Client: The surface our nanobody covers is a mostly greasy helical face of a bacterial RelE/ParE family toxin, rich in alanine and leucine, with arginines among them. These are the two sequences.
Target, the toxin: MFSIEYYNEAVQRDILALPAPLLARYAGLTRRMTIDGPNLAEPHTKAFGDGLFELRLKATNGIARVFYCTLVGRRIVMLHGSVKKTQTTPVRHRRLAEIRMRNVKKC
Binder, the starting nanobody: EVQLVESGGGLVQAGGSLGLSCSASGLISSFPLMGWYRQAPGKQREFVARILLDGGTKYADTVKGRFTISRDNAKNTVYLQMNSLKPEDTAVYYCSSYNDDATQYWGQGTLVTVSS

A model of the two together, with the target as the first chain:
Amino acid sequence: MFSIEYYNEAVQRDILALPAPLLARYAGLTRRMTIDGPNLAEPHTKAFGDGLFELRLKATNGIARVFYCTLVGRRIVMLHGSVKKTQTTPVRHRRLAEIRMRNVKKC
Amino acid sequence: EVQLVESGGGLVQAGGSLGLSCSASGLISSFPLMGWYRQAPGKQREFVARILLDGGTKYADTVKGRFTISRDNAKNTVYLQMNSLKPEDTAVYYCSSYNDDATQYWGQGTLVTVSS
Repeated sequence: MFSIEYYNEAVQRDILALPAPLLARYAGLTRRMTIDGPNLAEPHTKAFGDGLFELRLKATNGIARVFYCTLVGRRIVMLHGSVKKTQTTPVRHRRLAEIRMRNVKKC
Repeated sequence: EVQLVESGGGLVQAGGSLGLSCSASGLISSFPLMGWYRQAPGKQREFVARILLDGGTKYADTVKGRFTISRDNAKNTVYLQMNSLKPEDTAVYYCSSYNDDATQYWGQGTLVTVSS
């Protein structure tokens, strides 16, 4: 099984503070990731290459995106989450996730 | 299709304890988020506690340290253990859950009365 980790406490706090419908989507999809692996395919996940992924959360009250990566040993690390006004993800959120992915992989 | 059935409500003296349970029935098998809300007479429904599939919990500040939420995933059942009850805890308690599609379901409510 895969394990879910968070880049830091702030990332964990931000993701787990999502509004309840989006949090329910997060909890259900991340449970599937622990069983089936980090790539659930579209519409649930998007793979960017180099092990970077985006979890796509949609519910009646809005949309959210959670970037994550994979590490050796069946580890999934949540890098950055944000609530979105639109379906598109601003470039700055992806850049932050890429920086954090590099940081966790240096270890 | 999905029915949430609460039980365990009743009359209890201040300082006492009461356990609530809520079972989900129907064709849907997964509830990533389950929880409890309450509504006192003349007030808005308010959050009490919620629990995720992995056991992660959150509580309203007014109940922290006195109430404990738990779940049995095999039975699709959520529990609320209420200790050190106060008259202010008097309310109709509602079970709530979300399925994988983030559809929210509500129980019928169970009355908890805490006498002084």

Consultant: Everything called binding here is a computer's prediction, structures and outcomes alike, and none of it is measured. In the starting model, the binder's CDR1 residues Pro32 and Leu33 and CDR3 residue Tyr98 rest against the toxin around Ala20, Ala24 and Ala27. CDR2 residues Arg50 and Leu52 touch the toxin's Leu23, and Leu53 touches its Arg31. Ala102 in CDR3 sits against Pro21 and Arg25, while the backbone of Asp100 hydrogen-bonds to Arg25.

Client: Start with CDR3, where Tyr98 meets the toxin's Ala20, Pro21 and Ala24. Is the Tyr98Trp mutant worse at binding than the parent?

Consultant: Yes, far worse, by prediction. Tyr98 lays an aromatic ring on those three small residues, whereas the model cannot place Trp98 with any certainty. Tryptophan is larger, so it may be too bulky here. The parent stays as it is.

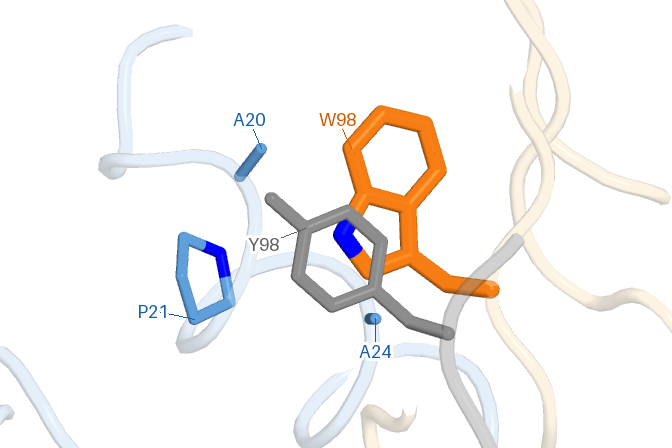
Close-up of Tyr98Trp, with the old side chain gray, the new one orange and the toxin's Ala20, Pro21 and Ala24 blue. The close-ups each come from a single predicted structure, whose polar contacts are dashed; the text follows the consensus of the predictions, so the two can differ.

Client: Could Tyr98Asp, at the same position, boost the binder's avidity for the toxin?

Consultant: No, it is predicted to reduce binding, and by a large margin. The tyrosine's contacts with Ala20, Pro21 and Ala24 have no dependable replacement, because the position of Asp98 is left unresolved. A small, charged side chain is probably a poor match for such a nonpolar patch. The parent is unchanged.

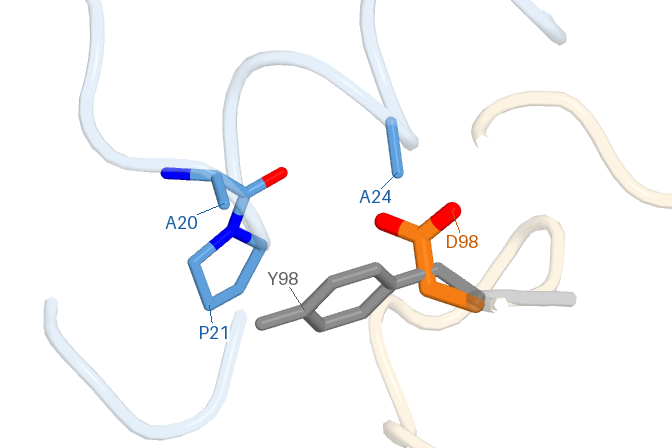
Close-up of Tyr98Asp, laid onto the earlier design's pose, with the toxin's Ala20, Pro21 and Ala24.

Client: Now CDR2. Gly56 has no steady contact with the toxin. Rate Gly56Leu as positive, negative or null for affinity.

Consultant: Positive, most likely, by prediction. Glycine has no side chain to offer, while Leu56 reaches the toxin's Leu16 and rests against it. The added greasy contact plausibly accounts for the predicted gain. This mutant becomes the parent, so Leu56 is carried forward.

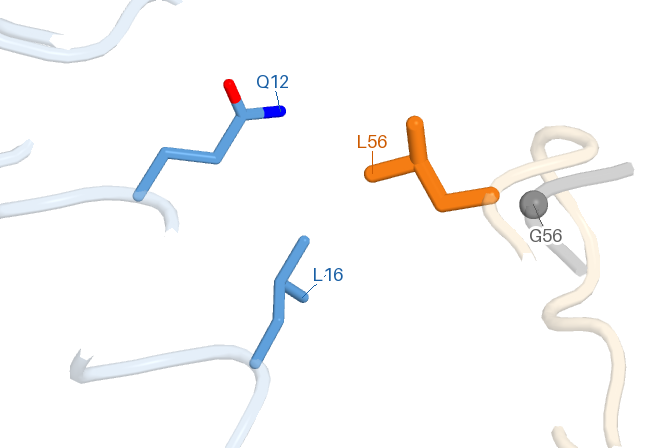
Close-up of Gly56Leu, with the toxin's Gln12 and Leu16.

Client: Next is a double mutant in CDR2, Leu56Gly/Lys58Leu. It returns position 56 to glycine and puts leucine at 58, where the lysine has no steady contact. Should it be considered a downgrade from the parent?

Consultant: No, the prediction makes it essentially a lateral move. Gly56 only grazes Gln12 and Leu16, but Leu58 now covers Leu16 and Ala17. Elsewhere, the Arg50 side chain gains a hydrogen bond to the backbone of Leu18, and Leu52 adds contacts with Leu16 and Tyr26. Against that, Leu33 loses Ala20, Tyr98 loses Pro21, and the Asp100 backbone loses its bond to Arg25. Gains and losses may roughly cancel, though the pair cannot show what each mutation does alone. The parent keeps Leu56 and Lys58.

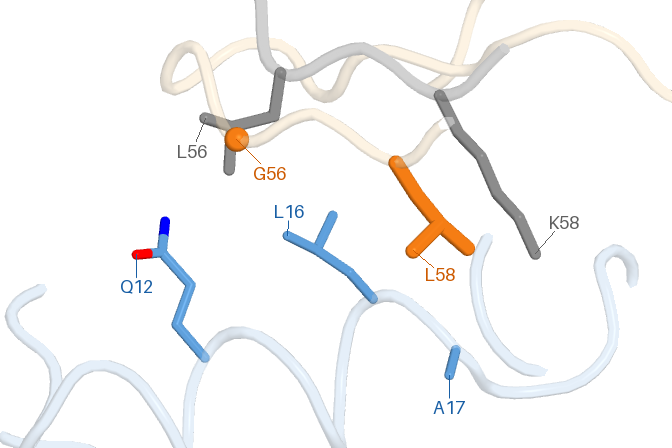
Close-up of Leu56Gly/Lys58Leu, with the toxin's Gln12, Leu16 and Ala17.

Client: Back to CDR3 for Tyr98Ile/Ala102Trp. Tyr98 still covers Ala20, Pro21 and Ala24, and Ala102 touches Pro21 and Arg25. Is this mutant worse at binding the toxin than the parent?

Consultant: Yes, it is predicted to be much worse. Neither Ile98 nor Trp102 settles into a position the model trusts, so both sets of contacts are in doubt. Swapping a large residue for a smaller one and a small one for a very large one may upset the fit, but the two mutations come together and neither can be blamed separately. The parent stands.

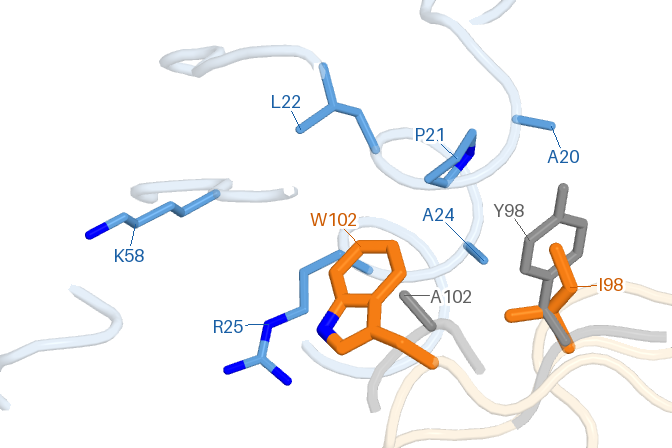
Close-up of Tyr98Ile/Ala102Trp, with toxin residues including Ala20, Pro21, Ala24 and Arg25.

Client: In CDR1, Leu33 sits against the toxin's Ala20, Leu23 and Ala24. Classify the effect of Leu33Ser on binding as increased, decreased or unchanged.

Consultant: Decreased, and strongly, according to the prediction. Serine is smaller and polar, so it probably cannot supply the greasy surface that leucine gives those three residues. The model finds no reliable placement for it. Leu33 stays in the parent.

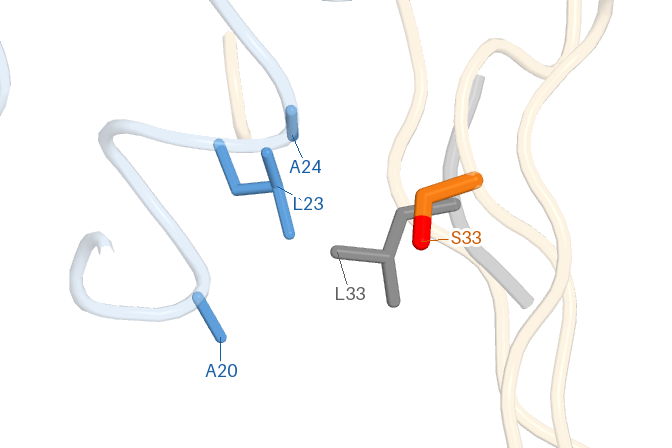
Close-up of Leu33Ser, with the toxin's Ala20, Leu23 and Ala24.

Client: Leu53, in CDR2, lies against the toxin's Arg31. Is the Leu53Ile mutant worse at binding than the parent?

Consultant: No, it's better, by prediction. Yet Ile53 touches the same Arg31 that Leu53 does, so the contacts don't explain the gain. The two side chains are similarly greasy and differ mainly in shape. Ile53 joins Leu56 in the parent.

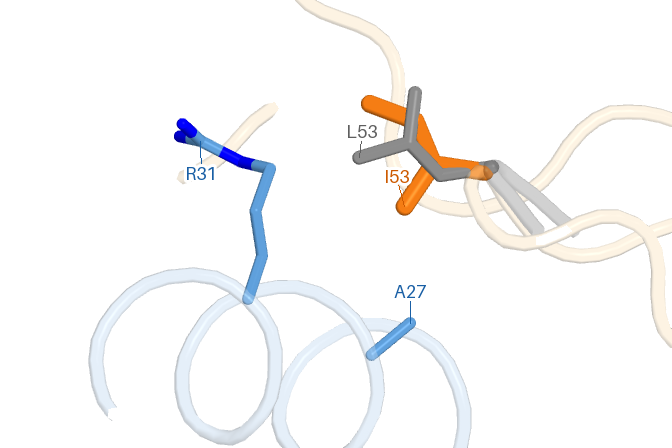
Close-up of Leu53Ile, with the toxin's Ala27 and Arg31.

Client: The parent now differs from the start at positions 53 and 56. Could Tyr98Asp boost the binder's avidity in this background?

Consultant: No, the model again expects it to weaken binding by a wide margin. Tyr98 still covers Ala20, Pro21 and Ala24, and Asp98 still has no trustworthy position. The CDR2 changes do not rescue it, which fits the idea that a negative charge is unwelcome on this greasy patch. The parent keeps Tyr98.

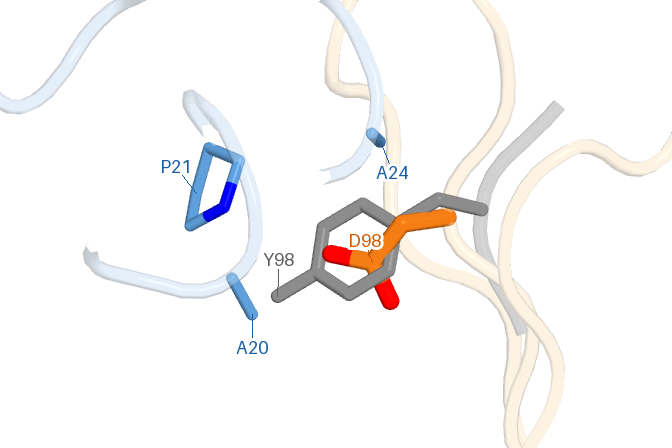
Close-up of Tyr98Asp in the later parent, with the toxin's Ala20, Pro21 and Ala24.

Client: Leu33 in CDR1 now rests on Ala20 and Ala24. Rate Leu33Val, a smaller greasy replacement, as positive, negative or null for affinity.

Consultant: Negative, most likely, and the predicted drop is large. Val33 is placed this time, touching Leu23 and Ala24, but the contact with Ala20 is gone. Valine is shorter than leucine and may fill the site less well, though one exchanged contact hardly accounts for so big a fall. The parent is unchanged.

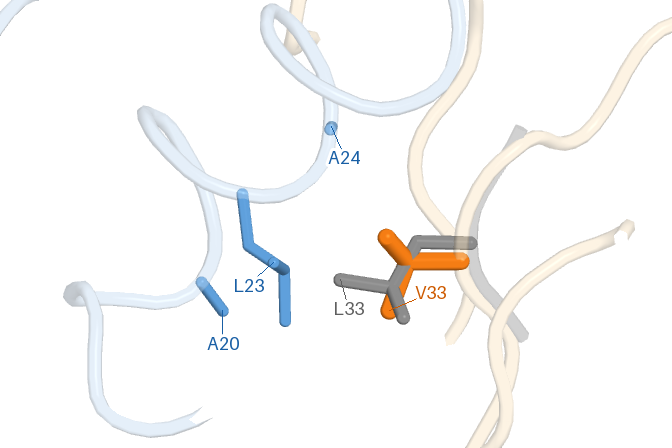
Close-up of Leu33Val, with the toxin's Ala20, Leu23 and Ala24.

Client: Tyr98Phe removes only the hydroxyl from the CDR3 tyrosine. Should this mutant be considered a downgrade from the parent?

Consultant: No, it is essentially a lateral move, as far as the prediction can tell. Phe98 keeps all three contacts, with Ala20, Pro21 and Ala24. The hydroxyl therefore seems to add little here, and the ring's greasy surface probably does most of the work. The parent retains Tyr98.

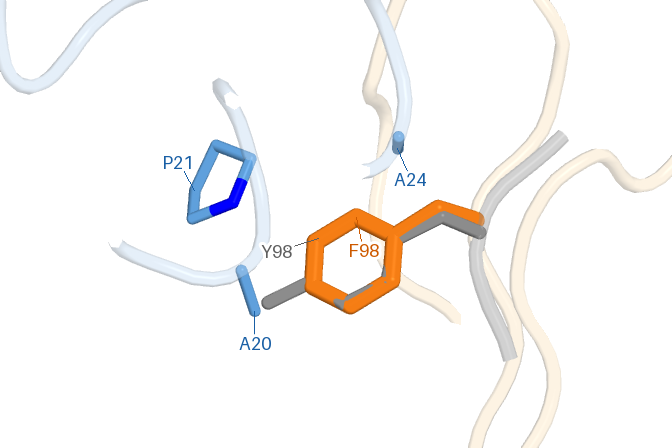
Close-up of Tyr98Phe, with the toxin's Ala20, Pro21 and Ala24.

Client: Also in CDR3, Ala102 now touches only Arg25. Is the Ala102Val mutant worse at binding the toxin than the parent?

Consultant: No, it is predicted to be better. Val102 keeps Arg25 and adds Pro21 and Ala24, probably because it is a little larger than alanine. The gain comes even though Arg50 loses both its side-chain hydrogen bond to the backbone of Leu16 and its contact with Leu23. Val102 is carried forward into the parent.

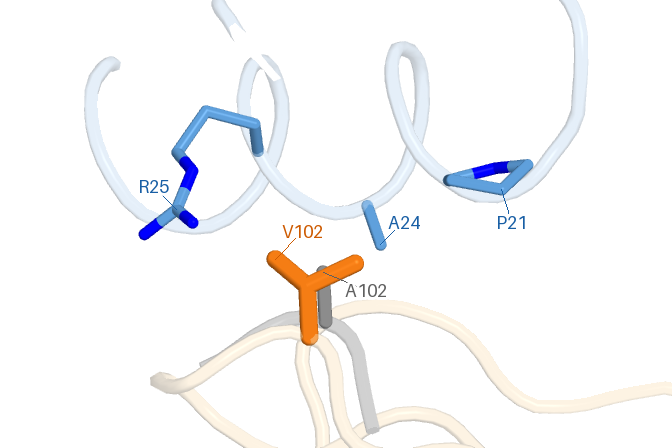
Close-up of Ala102Val, with the toxin's Pro21, Ala24 and Arg25.

Client: In CDR2, Arg50 now only skims Leu18, Pro19, Ala20 and Leu23. Classify the effect of Arg50Met on binding as increased, decreased or unchanged.

Consultant: Unchanged, by prediction. Met50 makes equally slight contact, with Ala20 and Leu23. Nearby, Leu56 gains Gln12, and the Lys58 side chain gains a hydrogen bond to the backbone of Leu16. With so little contact at position 50 in this parent, there is probably little to lose by dropping the charge. Arg50 stays.

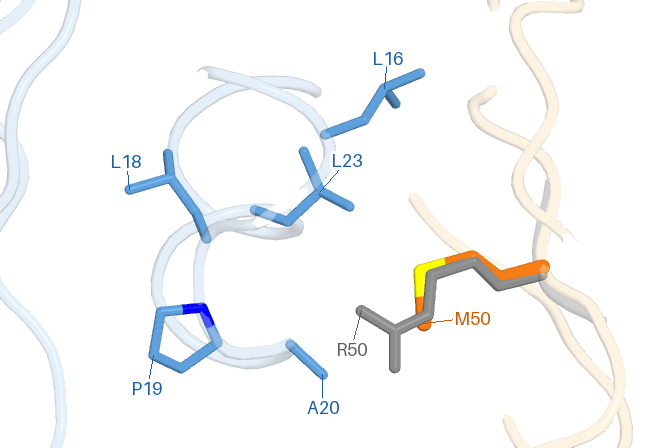
Close-up of Arg50Met, with toxin residues including Leu18, Pro19, Ala20 and Leu23.

Client: Now Leu33Tyr/Lys58Ile, joining CDR1 and CDR2. Leu33 covers Ala20, Leu23 and Ala24, while Lys58 merely brushes Leu16 and Ala17. Is this mutant worse at binding than the parent?

Consultant: Yes, far worse, as predicted. The model is unsure where either Tyr33 or Ile58 goes. Tyrosine is bulkier than leucine and may not fit at position 33, but with two mutations at once that remains a guess. The parent keeps Leu33 and Lys58.

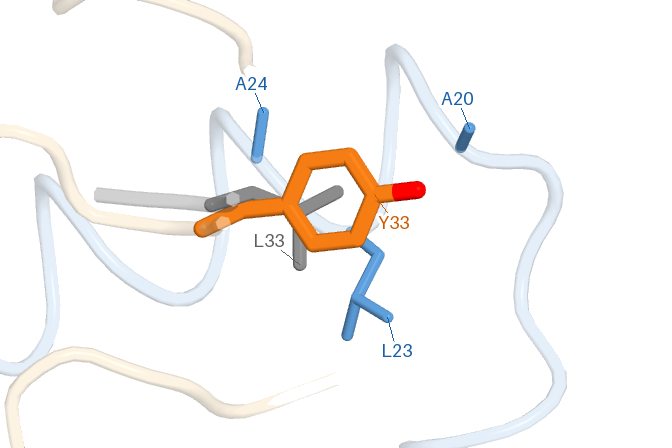
Close-up of the Leu33Tyr mutation, with the toxin's Ala20, Leu23 and Ala24.

Client: Could Leu33Arg, which puts a positive charge at that CDR1 position, boost the binder's avidity?

Consultant: No, the prediction is for a severe loss of binding. Leucine's contacts with Ala20, Leu23 and Ala24 give way to an arginine whose position is not resolved. A long, charged side chain is probably ill suited to these nonpolar neighbors. The parent is unchanged.

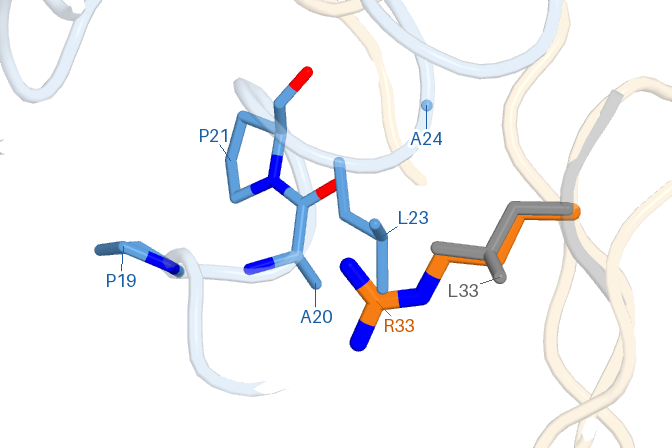
Close-up of Leu33Arg, laid onto the earlier design's pose, with toxin residues including Ala20, Leu23 and Ala24.

Client: Two CDR2 mutations together: Leu52Ile/Lys58Tyr. Leu52 covers Leu16, Leu23, Tyr26 and Ala27, and Lys58 grazes Leu16 and Ala17. Rate the pair as positive, negative or null for affinity.

Consultant: Positive, most likely, by prediction. Ile52 keeps Leu16, Leu23 and Ala27 but gives up Tyr26. Tyr58 sits firmly on Leu16 and Ala17 and adds Arg13. Arg50 also regains Leu23, and its side chain hydrogen-bonds to the backbones of Leu16 and Leu18. The larger, aromatic Tyr58 may help, but the pair is not separated, so neither mutation earns the credit alone. Both enter the parent.

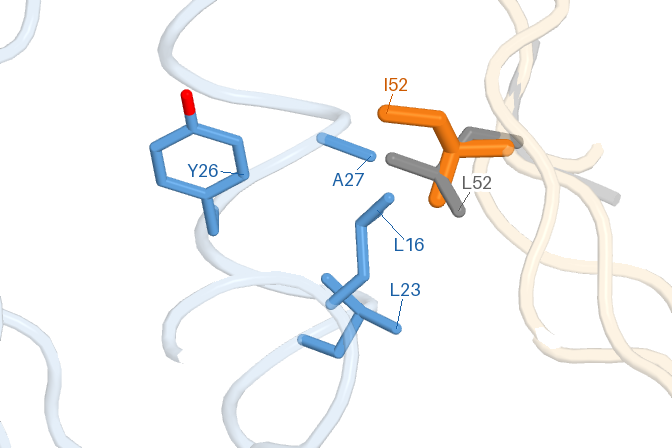
Close-up of the Leu52Ile mutation, with the toxin's Leu16, Leu23, Tyr26 and Ala27.

Client: Once more at CDR3's Tyr98, still on Ala20, Pro21 and Ala24. Should the Tyr98Leu mutant be considered a downgrade from the parent?

Consultant: No, it is essentially a lateral move, by prediction. Leu98 holds Ala20 and Ala24 but lets go of Pro21. Leucine is greasy enough, it seems, to stand in for the ring. The parent keeps Tyr98.

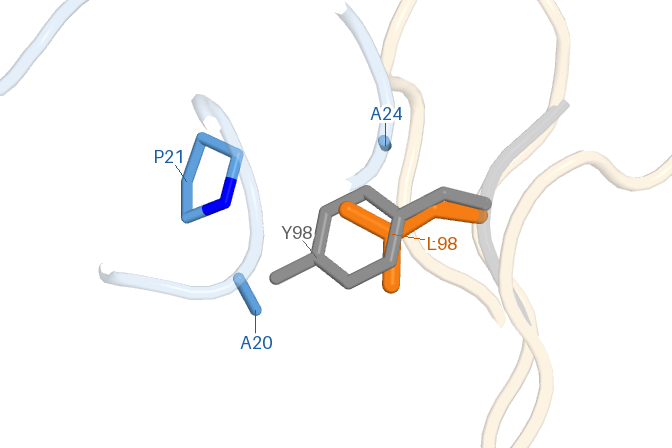
Close-up of Tyr98Leu, with the toxin's Ala20, Pro21 and Ala24.

Client: Which design comes out best overall?

Consultant: The current parent, carrying Leu52Ile, Leu53Ile, Gly56Leu, Lys58Tyr and Ala102Val. It is predicted to bind far better than the start, and its modelled interface is confident.
Best design: EVQLVESGGGLVQAGGSLGLSCSASGLISSFPLMGWYRQAPGKQREFVARIIIDGLTYYADTVKGRFTISRDNAKNTVYLQMNSLKPEDTAVYYCSSYNDDVTQYWGQGTLVTVSS

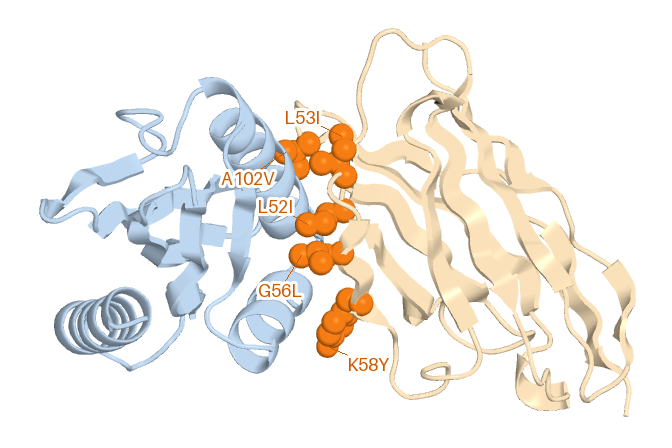
The whole final complex, with the toxin pale blue, the nanobody pale orange and the side chains that differ from the start as orange spheres.

Client: So what does this target want from a binder?

Consultant: The predictions favor greasy side chains matched in size to the helical face. At position 33, leucine is the one to keep: serine, valine and arginine each cost a great deal, and tyrosine fails in a pair. Position 98 accepts tyrosine, phenylalanine or leucine about equally, but not tryptophan or aspartate; isoleucine is tested only beside Trp102, so it stays open.

Position 102 favors valine over alanine, with tryptophan unresolved for the same reason. In CDR2, leucine at 56 improves on glycine by reaching Leu16, and isoleucine at 53 improves on leucine for reasons the contacts don't show. Ile52 and Tyr58 look good together, with their shares unknown. Position 50 is more forgiving, as arginine and methionine come out level in the one parent where they are compared. Above all, the predictions advise against putting charge at 33 or 98, where the toxin offers mainly alanine, leucine and proline.